The target is a SAF domain-containing protein from Myxococcota.

Target sequence: MRSPMARPGAGLTLATLLALVASPAEATISEALSLNELVRQSEQILLVTCVGEETLRDDRDRIVTDYAIQVDEVSRGTAQPGQTLTLRRLGGELGDLGMRIEGEPRLVPGERYVVFVYAVGGVLRPVGMSQGVLPVTSEAGALMVHPGGTGLALVLRGPDGRLAPAPAALQHEEPWERLRERLDAVRGAP

Starting minibinder sequence: MEYPTVTGVELKEDGILVVKLSDDREVSVDLSKPEEEIYIVKLDDNISVYVEPDKFGNIPAGVIYK

Here is the predicted structure of the unmutated complex.
């Protein structure tokens, strides 16, 4: 259901991509989101621990994987620490059938993530596919947030209308405490 | 059995998405006809390519396998 978003020149928009992308080995074309854009598109921004994983068919008969995520901290949104929510991504294996979509986020039970999410159909979806799921590691008692966007060919449209490679919102790891201050600053902007 | 993965994509000016696979096969998907939400192109009895452009500017591309 995407017809309302189609502009009169939708085909022309798709046709403006530049020459052959010399591969990184990543497959999904995704518009790069700045940190400000990630925040603006998110209903909730949470530090979470993945506590479970289940692959199933959704109501459109697609193979999806649901992650149970337990909220550790809330930067934005109505969730509460300790609450468990469901984050859905496309793909997974179910019986003898599998589906692998490059650029969908993959979470590992026991690991932590900063997630930028919105709600659809009773579950959470990441903003920008893997751009909205940032891995977090613990290093000497401090939480370090790592760049997202795994599996994506990130692009932006230049002033000439052509798509060109673009960087991720985070280009290198940084402490969660520092990222959280940056996220709070966006919230304060007009 | 091993299955191919998507290793690269190119969206051409005419709206054709070329999907490259790890086994050196290429598949073309015509995205210029916006009436489709999900595109599935069968390659053989075990492998299909899946493409689902979304309203946020992403073009998820991947492989369905048996």
């Amino acid at each position: 259901m995407r017809s309302p978003m189609a502009r009169p020149g939708a085909g022309l928009t798709l046709a403006t991509l530049l020459a052959l992308v010399a591969s990184p080995a990543e497959a999904t074309i995704s518009e790069a989101l700045s940190l400000n854009e990630l925040v603006r598109q998110s209903e909730q921004i949470l530090l979470v621990t993945c506590v479970g994983e289940e692959t199933l068919r959704d109501d459109r008969d697609r193979i999806v994987t649901d992650y149970a995520i337990q909220v550790d901290e809330v930067s934005r949104g109505t969730a509460q620490p300790g609450q468990t929510l469901t984050l859905r991504r496309l793909g997974g294996e179910l019986g003898d059938l599998g589906m692998r979509i490059e650029g969908e986020p993959r979470l590992v039970p026991g690991e932590r993530y900063v997630v930028f999410v919105y709600a659809v159909g009773g579950v959470l979806r990441p903003v920008g596919m893997s751009q909205g799921v940032l891995p977090v590691t613990s290093e000497a008692g401090a939480l370090m947030v790592h760049p997202g966007g795994t599996g994506l060919a990130l692009v932006l449209r230049g002033p000439d209308g052509r798509l060109a490679p673009a960087p991720a919102a985070l280009q290198h790891e940084e402490p969660w405490e520092r990222l959280r201050e940056r996220l709070d600053a966006v919230r304060g902007a007009p | 059995m091993e299955y191919p993965t998507v290793t690269g994509v190119e969206l051409k000016e005419d709206g054709i998405l070329v999907v490259k696979l790890s086994d050196d096969r290429e598949v073309s998907v015509d995205l210029s006809k916006p009436e489709e939400e999900i595109y599935i192109v069968k390659l053989d009895d075990n492998i299909s390519v899946y493409v689902e452009p979304d309203k946020f500017g992403n073009i998820p591309a991947g492989v369905i396998y048996k």

Every structure and every effect on binding described here is computed rather than measured.

The first mutant makes E37->F and I64->L in the starting design, which serves as the parent. Binder E37, in a loop, forms a salt bridge with target R60, while I64, in strand 6, rests against target M99. Are these mutations predicted to weaken the interaction?

Result: Yes, greatly. L64 still meets M99, but F37 has no steady partner, and binder A61 loses its backbone hydrogen bond to target E102. The missing charge pair is a plausible cause, though neither mutation is tested alone.

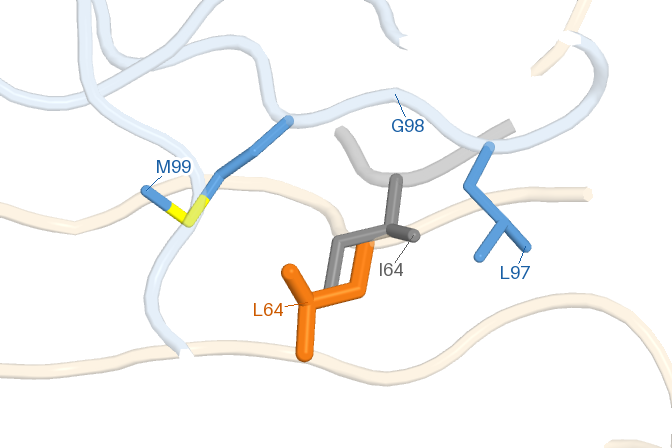
I64->L beside target L97, G98 and M99, with the old side chain gray, the new one orange and the target's residues blue. Dashes in these pictures mark polar contacts in a single prediction; some don't hold up in repeat predictions, and the text doesn't count them.

Binder G15, in strand 2, has no lasting target contact, whereas A61, in strand 6, hydrogen-bonds through its backbone to target T28 and E102. Will G15->M with A61->V let the binder engage the target more strongly?

Result: No, predicted binding is about as strong, and the parent stays. M15 finds no partner and V61 keeps both bonds, probably because main-chain pairing can accommodate a modestly larger side chain.

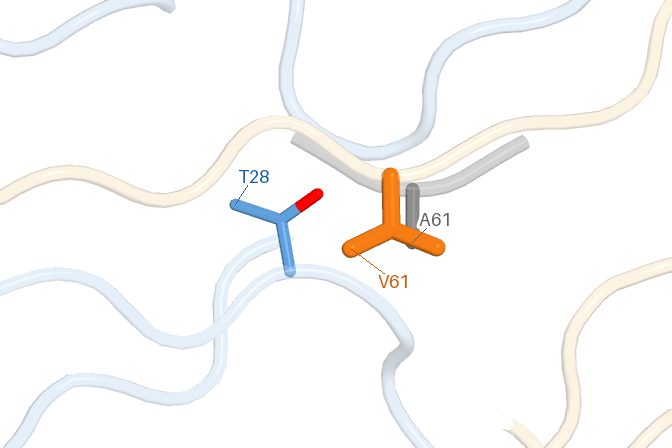
A61->V beside target T28.

The next mutant combines K12->E, in strand 1 and off the interface, with N58->I. Loop residue N58 hydrogen-bonds to target S30 and lies against both S30 and M129. How should this mutant rank against the parent in binding?

Result: Below it, by prediction. I58 touches target G128 and M129, and the binder shifts, bringing its I38 against target R62 but losing backbone bonds to target T28, I29 and E102. An isoleucine side chain cannot hydrogen-bond to S30, which may let the loop slip.

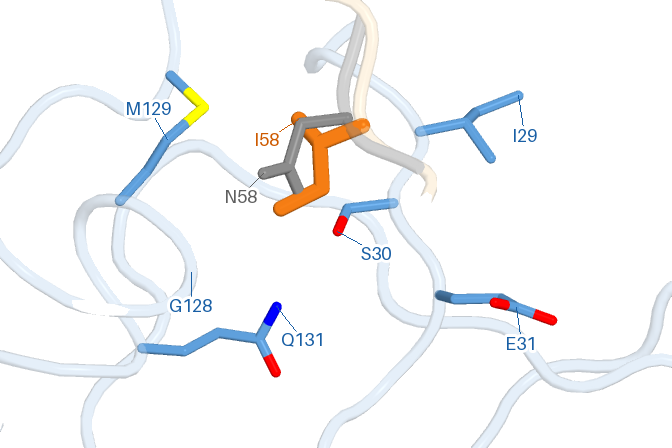
N58->I among target I29, S30, G128 and M129.

Binder loop residue E52 forms salt bridges with target R60 and R62. Y65, in strand 6, hydrogen-bonds to target E93, pairs with the backbone of G98 and leans on M99. Do E52->H and Y65->H weaken the interaction?

Result: Yes, the modelled interaction weakens. The binder docks differently, with H52 only grazing the target and H65 touching target E26 and hydrogen-bonding to R100. Histidine is shorter than tyrosine and lacks glutamate's negative charge, so either mutation could unsettle the original arrangement.

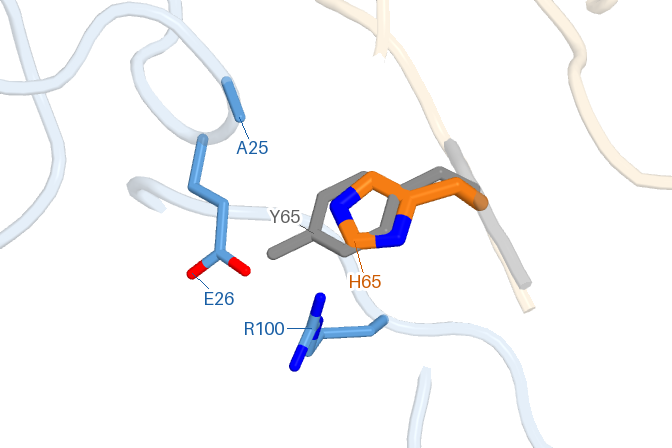
Y65->H near target A25, E26 and R100, with the parent superimposed on the mutant's pose.

Binder Y39, in strand 4, has no steady hold on the target, while N58 contacts target S30 and M129. Will Y39->L with N58->D make the binder engage more strongly?

Result: No, far less strongly in the prediction. D58 keeps a hydrogen bond to S30 but leaves M129. Again the binder shifts, its I38 meets target R62, and the backbone bonds to target T28, I29 and E102 disappear. The new charge may suit this spot poorly, or the loss of Y39 may disturb the binder's fold.

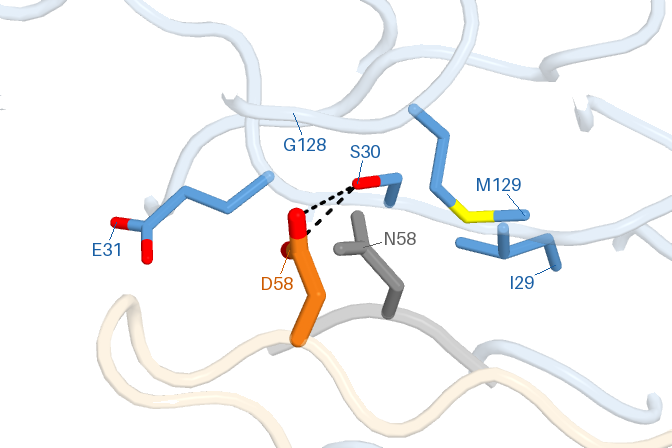
N58->D among target I29, S30, E31, G128 and M129.

A61->F and V63->S both alter strand 6, where the backbone of A61 bonds to target T28 and E102, and that of V63 to target R100. Where should this mutant rank relative to the parent?

Result: Far below it in predicted binding. No reliable bound arrangement emerges, so new contacts cannot be read. Phenylalanine may be too bulky here, and serine favors a strand less than valine does; either could disrupt the backbone pairing.

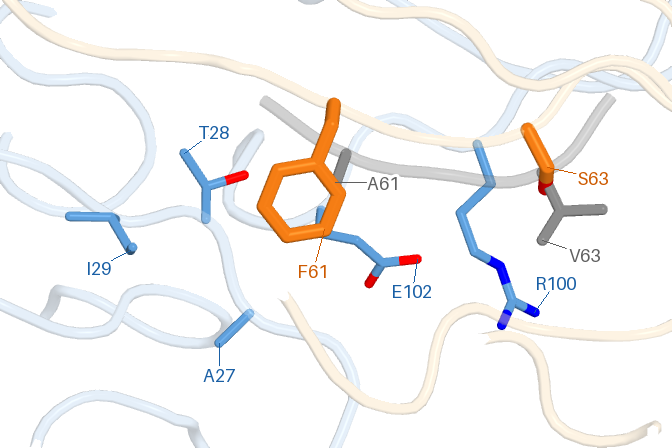
A61->F and V63->S with target A27, T28, I29, R100 and E102.

Binder N58 offers its amide to target S30, and V63 pairs with the main chain of target R100. Does combining N58->L with V63->A weaken the interaction?

Result: Yes, the computed interaction is much weaker, and the binder's placement becomes uncertain. Leucine lacks the polar amide and alanine is a poorer strand former than valine, so both may contribute.

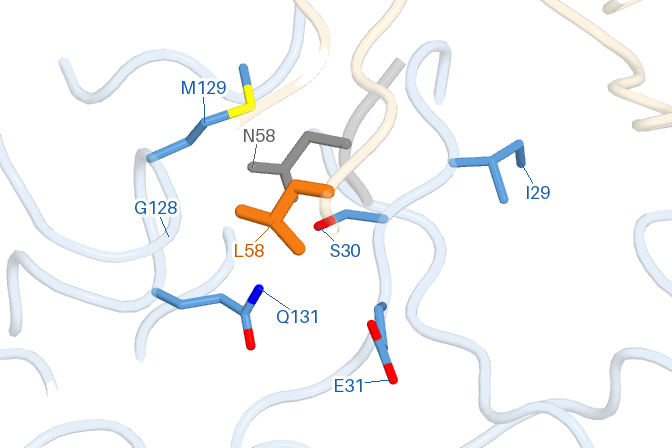
N58->L near target I29, S30, M129 and Q131.

Binder E10, in strand 1, makes no regular target contact. Loop residue I59 both nestles against target I29 and shares a backbone hydrogen bond with it. Will E10->Y and I59->L give stronger engagement?

Result: No, the binder is expected to engage much less strongly, and it cannot be placed with confidence. The fit against I29 may depend on isoleucine's branching, although an effect of Y10 cannot be excluded.

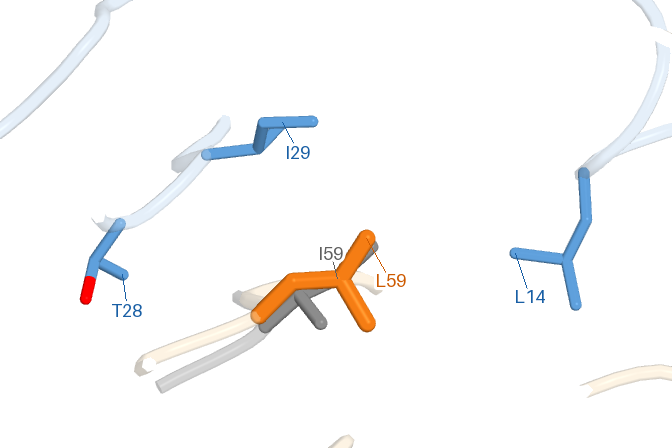
I59->L near target L14, T28 and I29, with the mutant superimposed on the parent's pose.

Now consider L11->F with E37->Y. Binder L11, in strand 1, only brushes target I29, while E37 pairs with target R60. How should this mutant be ranked against the parent?

Result: Far lower in modelled binding. Neither new ring holds a target contact, and the backbone bonds from binder I59 to target I29 and from binder A61 to target E102 are lost. Removing the salt bridge is again a possible reason, as is strain from the larger F11.

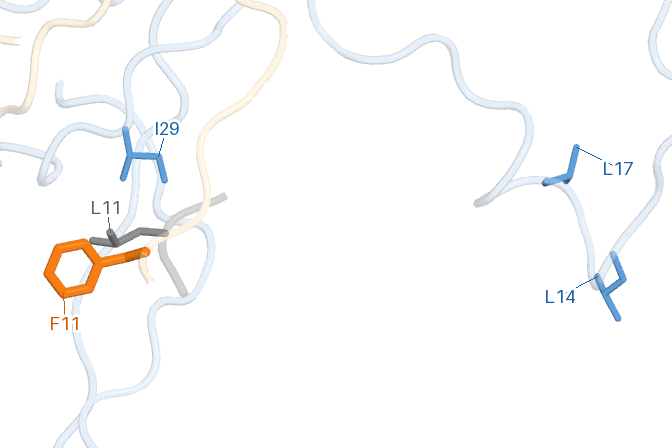
L11->F with target L14, L17 and I29.

N58->E and I59->A change neighbors in one binder loop, where N58 meets target S30 and M129, and I59 holds target I29. Do these mutations weaken the interaction?

Result: Yes, the predicted loss is large. E58 touches M129 without bonding to S30, and A59 has no lasting contact. The binder shifts, bringing its I38 and Y50 against target R62, while its V9, P60 and A61 let go of target I29, M129 and T28, respectively. Alanine is probably too small to cover I29, and glutamate may be too long for the bond to S30.

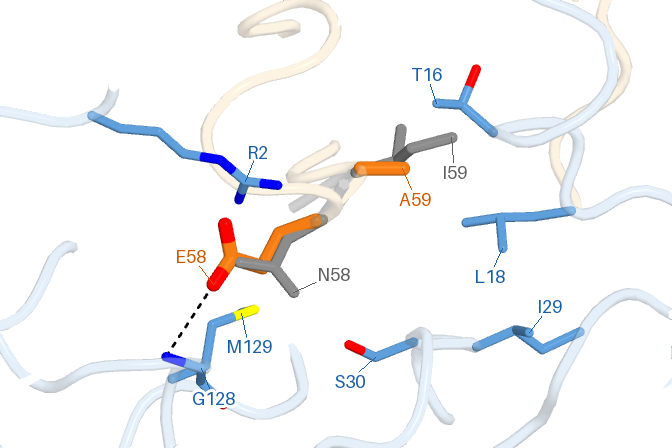
N58->E and I59->A with target I29, S30, G128 and M129.

Binder Y50, in strand 5, lies against target M99 and I101, and Y65 spans target E93, G98 and M99. Will Y50->H with Y65->H let the binder engage more strongly?

Result: No, modelled engagement is far weaker, with no dependable binding position. The smaller, more polar rings may cover the hydrophobic surface around M99 poorly, though their separate effects are unknown.

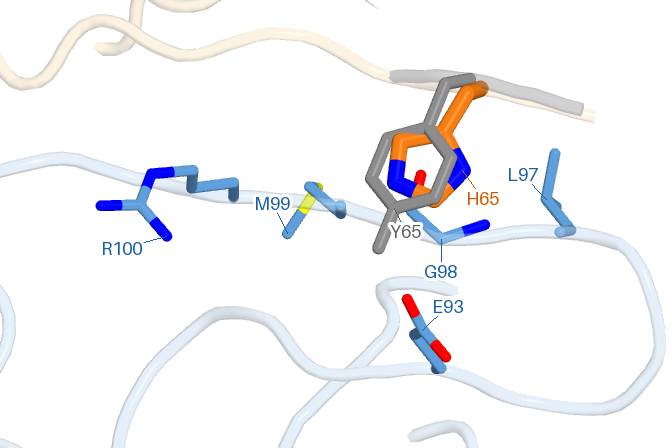
Y65->H near target E93, G98 and M99, with the mutant superimposed on the parent's pose.

Neither K12 in the binder's strand 1 nor Y39 in its strand 4 touches the target consistently. Where should the mutant with K12->E and Y39->N rank?

Result: Below the parent in predicted binding. The new residues also lack steady target contacts, so the interface offers no explanation. An indirect effect on the binder's fold or charge is possible.

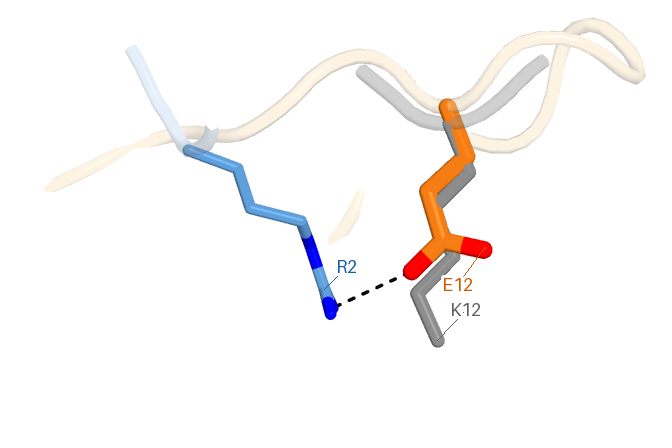
K12->E with target R2.

This mutant pairs E37->A with I64->L, replacing the binder residues that meet target R60 and M99, respectively. Does it weaken the interaction?

Result: Yes, computed binding is far weaker. L64 stays on M99, A37 has no partner, and binder A61 loses its bonds to target T28 and E102. Small and large replacements for E37 fare alike, which suggests that charge matters more than size, though each comes with a second mutation.

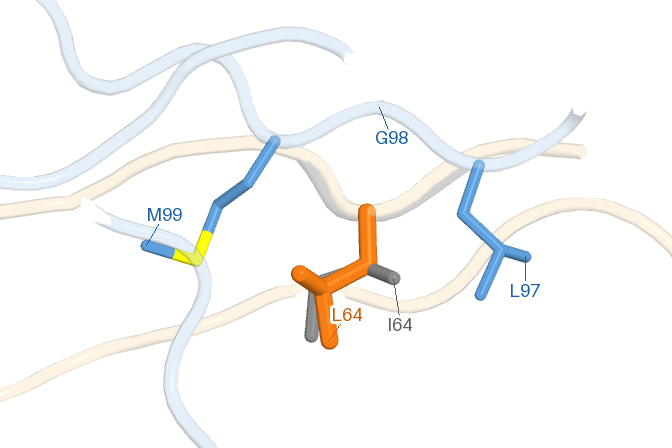
I64->L beside target L97, G98 and M99.

Binder V9, in strand 1, rests on target A27 and I29, and A61 bonds through its backbone to target T28 and E102. Will V9->T with A61->V let the binder engage more strongly?

Result: Yes, more strongly by prediction, and this mutant becomes the parent. T9 stays against A27 and adds a hydrogen bond to its backbone, while V61 keeps both bonds. Elsewhere, binder Y50 gains contact with target L90 and binder F56 leaves target Y118. Threonine supplies a hydroxyl in a valine-like shape, a plausible source of the gain, since A61->V made little difference alongside G15->M. Neither mutation is tested alone, however.

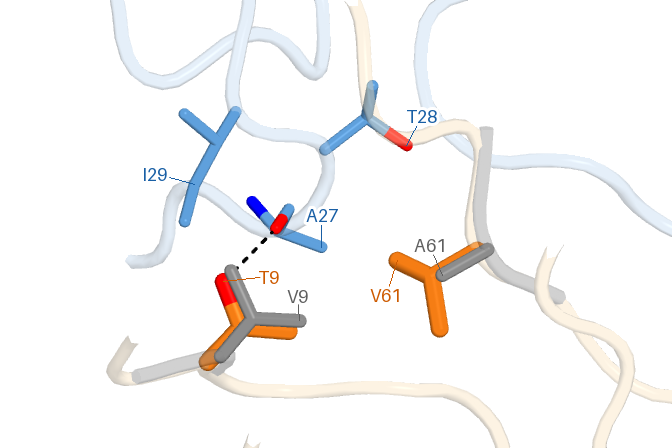
V9->T and A61->V with target A27, T28 and I29.

In the parent carrying T9 and V61, loop residue E52 forms a salt bridge with target R62, and the terminal K66 lies against target L97. How should a mutant adding E52->S and K66->R be ranked?

Result: Above the parent in computed binding, so both mutations are carried forward. S52 has no steady partner, while R66 forms a salt bridge with target D96. Arginine's long reach and broad charged tip may suit D96 well enough to outweigh the bridge lost at R62, though S52 could also contribute.

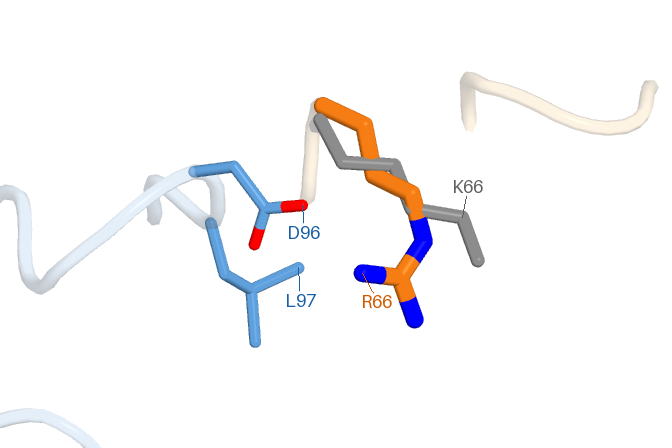
K66->R beside target D96 and L97.

The parent now has T9, S52, V61 and R66. Its V61 bonds through the backbone to target T28 and E102, and its R66 pairs with target D96. Do V61->F and R66->K weaken the interaction?

Result: Yes, it is predicted to weaken sharply, and the binder has no trustworthy placement. Lysine at 66 was compatible with docking in earlier parents, whereas both mutants containing F61 dock uncertainly. Crowding by the ring is therefore the likelier cause.

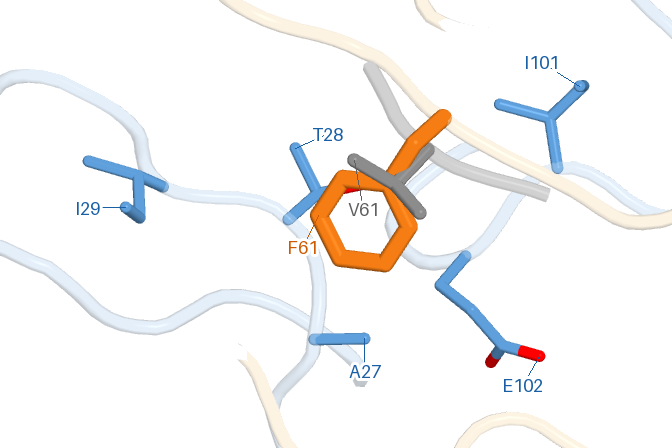
V61->F near target T28, I29, I101 and E102, with the mutant superimposed on the parent's pose.

Binder T7, in strand 1, only skims target A25, while Y65 hydrogen-bonds to target E93 and covers G98 and M99. Will T7->I with Y65->N strengthen engagement?

Result: No, expected binding is much weaker. I7 still just grazes A25, and N65 retains only the backbone bond to G98. Binder M1 reaches target D96 and binder Y3 moves onto E93 and G98, but the salt bridges to target R60 and D96 are lost, as is the contact of binder I64 with target L97. Asparagine probably cannot replace the reach and surface of the tyrosine ring.

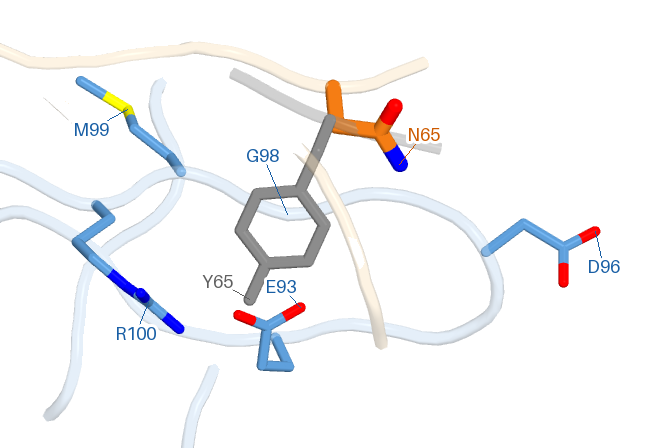
Y65->N among target E93, D96, G98 and M99.

The best design overall carries V9->T, E52->S, A61->V and K66->R. It is predicted to bind far better than the starting design, with a confidently modelled interface.

Final sequence: MEYPTVTGTELKEDGILVVKLSDDREVSVDLSKPEEEIYIVKLDDNISVYVSPDKFGNIPVGVIYR

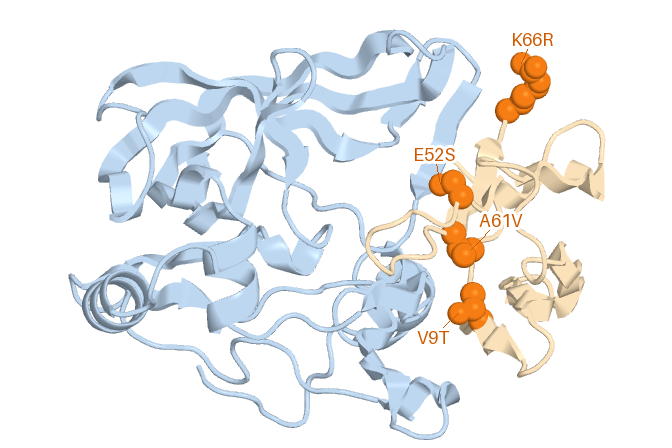
The final complex, with the target pale blue, the binder pale orange and the side chains that differ from the start as orange spheres.

The predictions favor a binder that pairs its main chain with the target's strands: binder G57 with target E31, I59 with I29, V61 with T28 and the loop residue E102, V63 with R100, and Y65 with G98. Along this stretch they favor asparagine at 58 for target S30, isoleucine at 59, a compact alanine or valine at 61, and valine at 63. Binder Y50, I64 and Y65 supply hydrophobic cover around target M99, with Y65 also hydrogen-bonding to E93.

Around that core, they favor threonine at 9 for the backbone of target A27, together with complementary charges: binder E37 for target R60 and binder R66 for target D96. Binder E13 also pairs with target R162, though it is never varied, while the acid at 52 appears dispensable. The predictions argue against a bulky ring at 61, smaller replacements for the interface tyrosines, removal of the charge at 37, and changes at 58 or 59. Because the mutations come in pairs, each single-position preference remains an inference.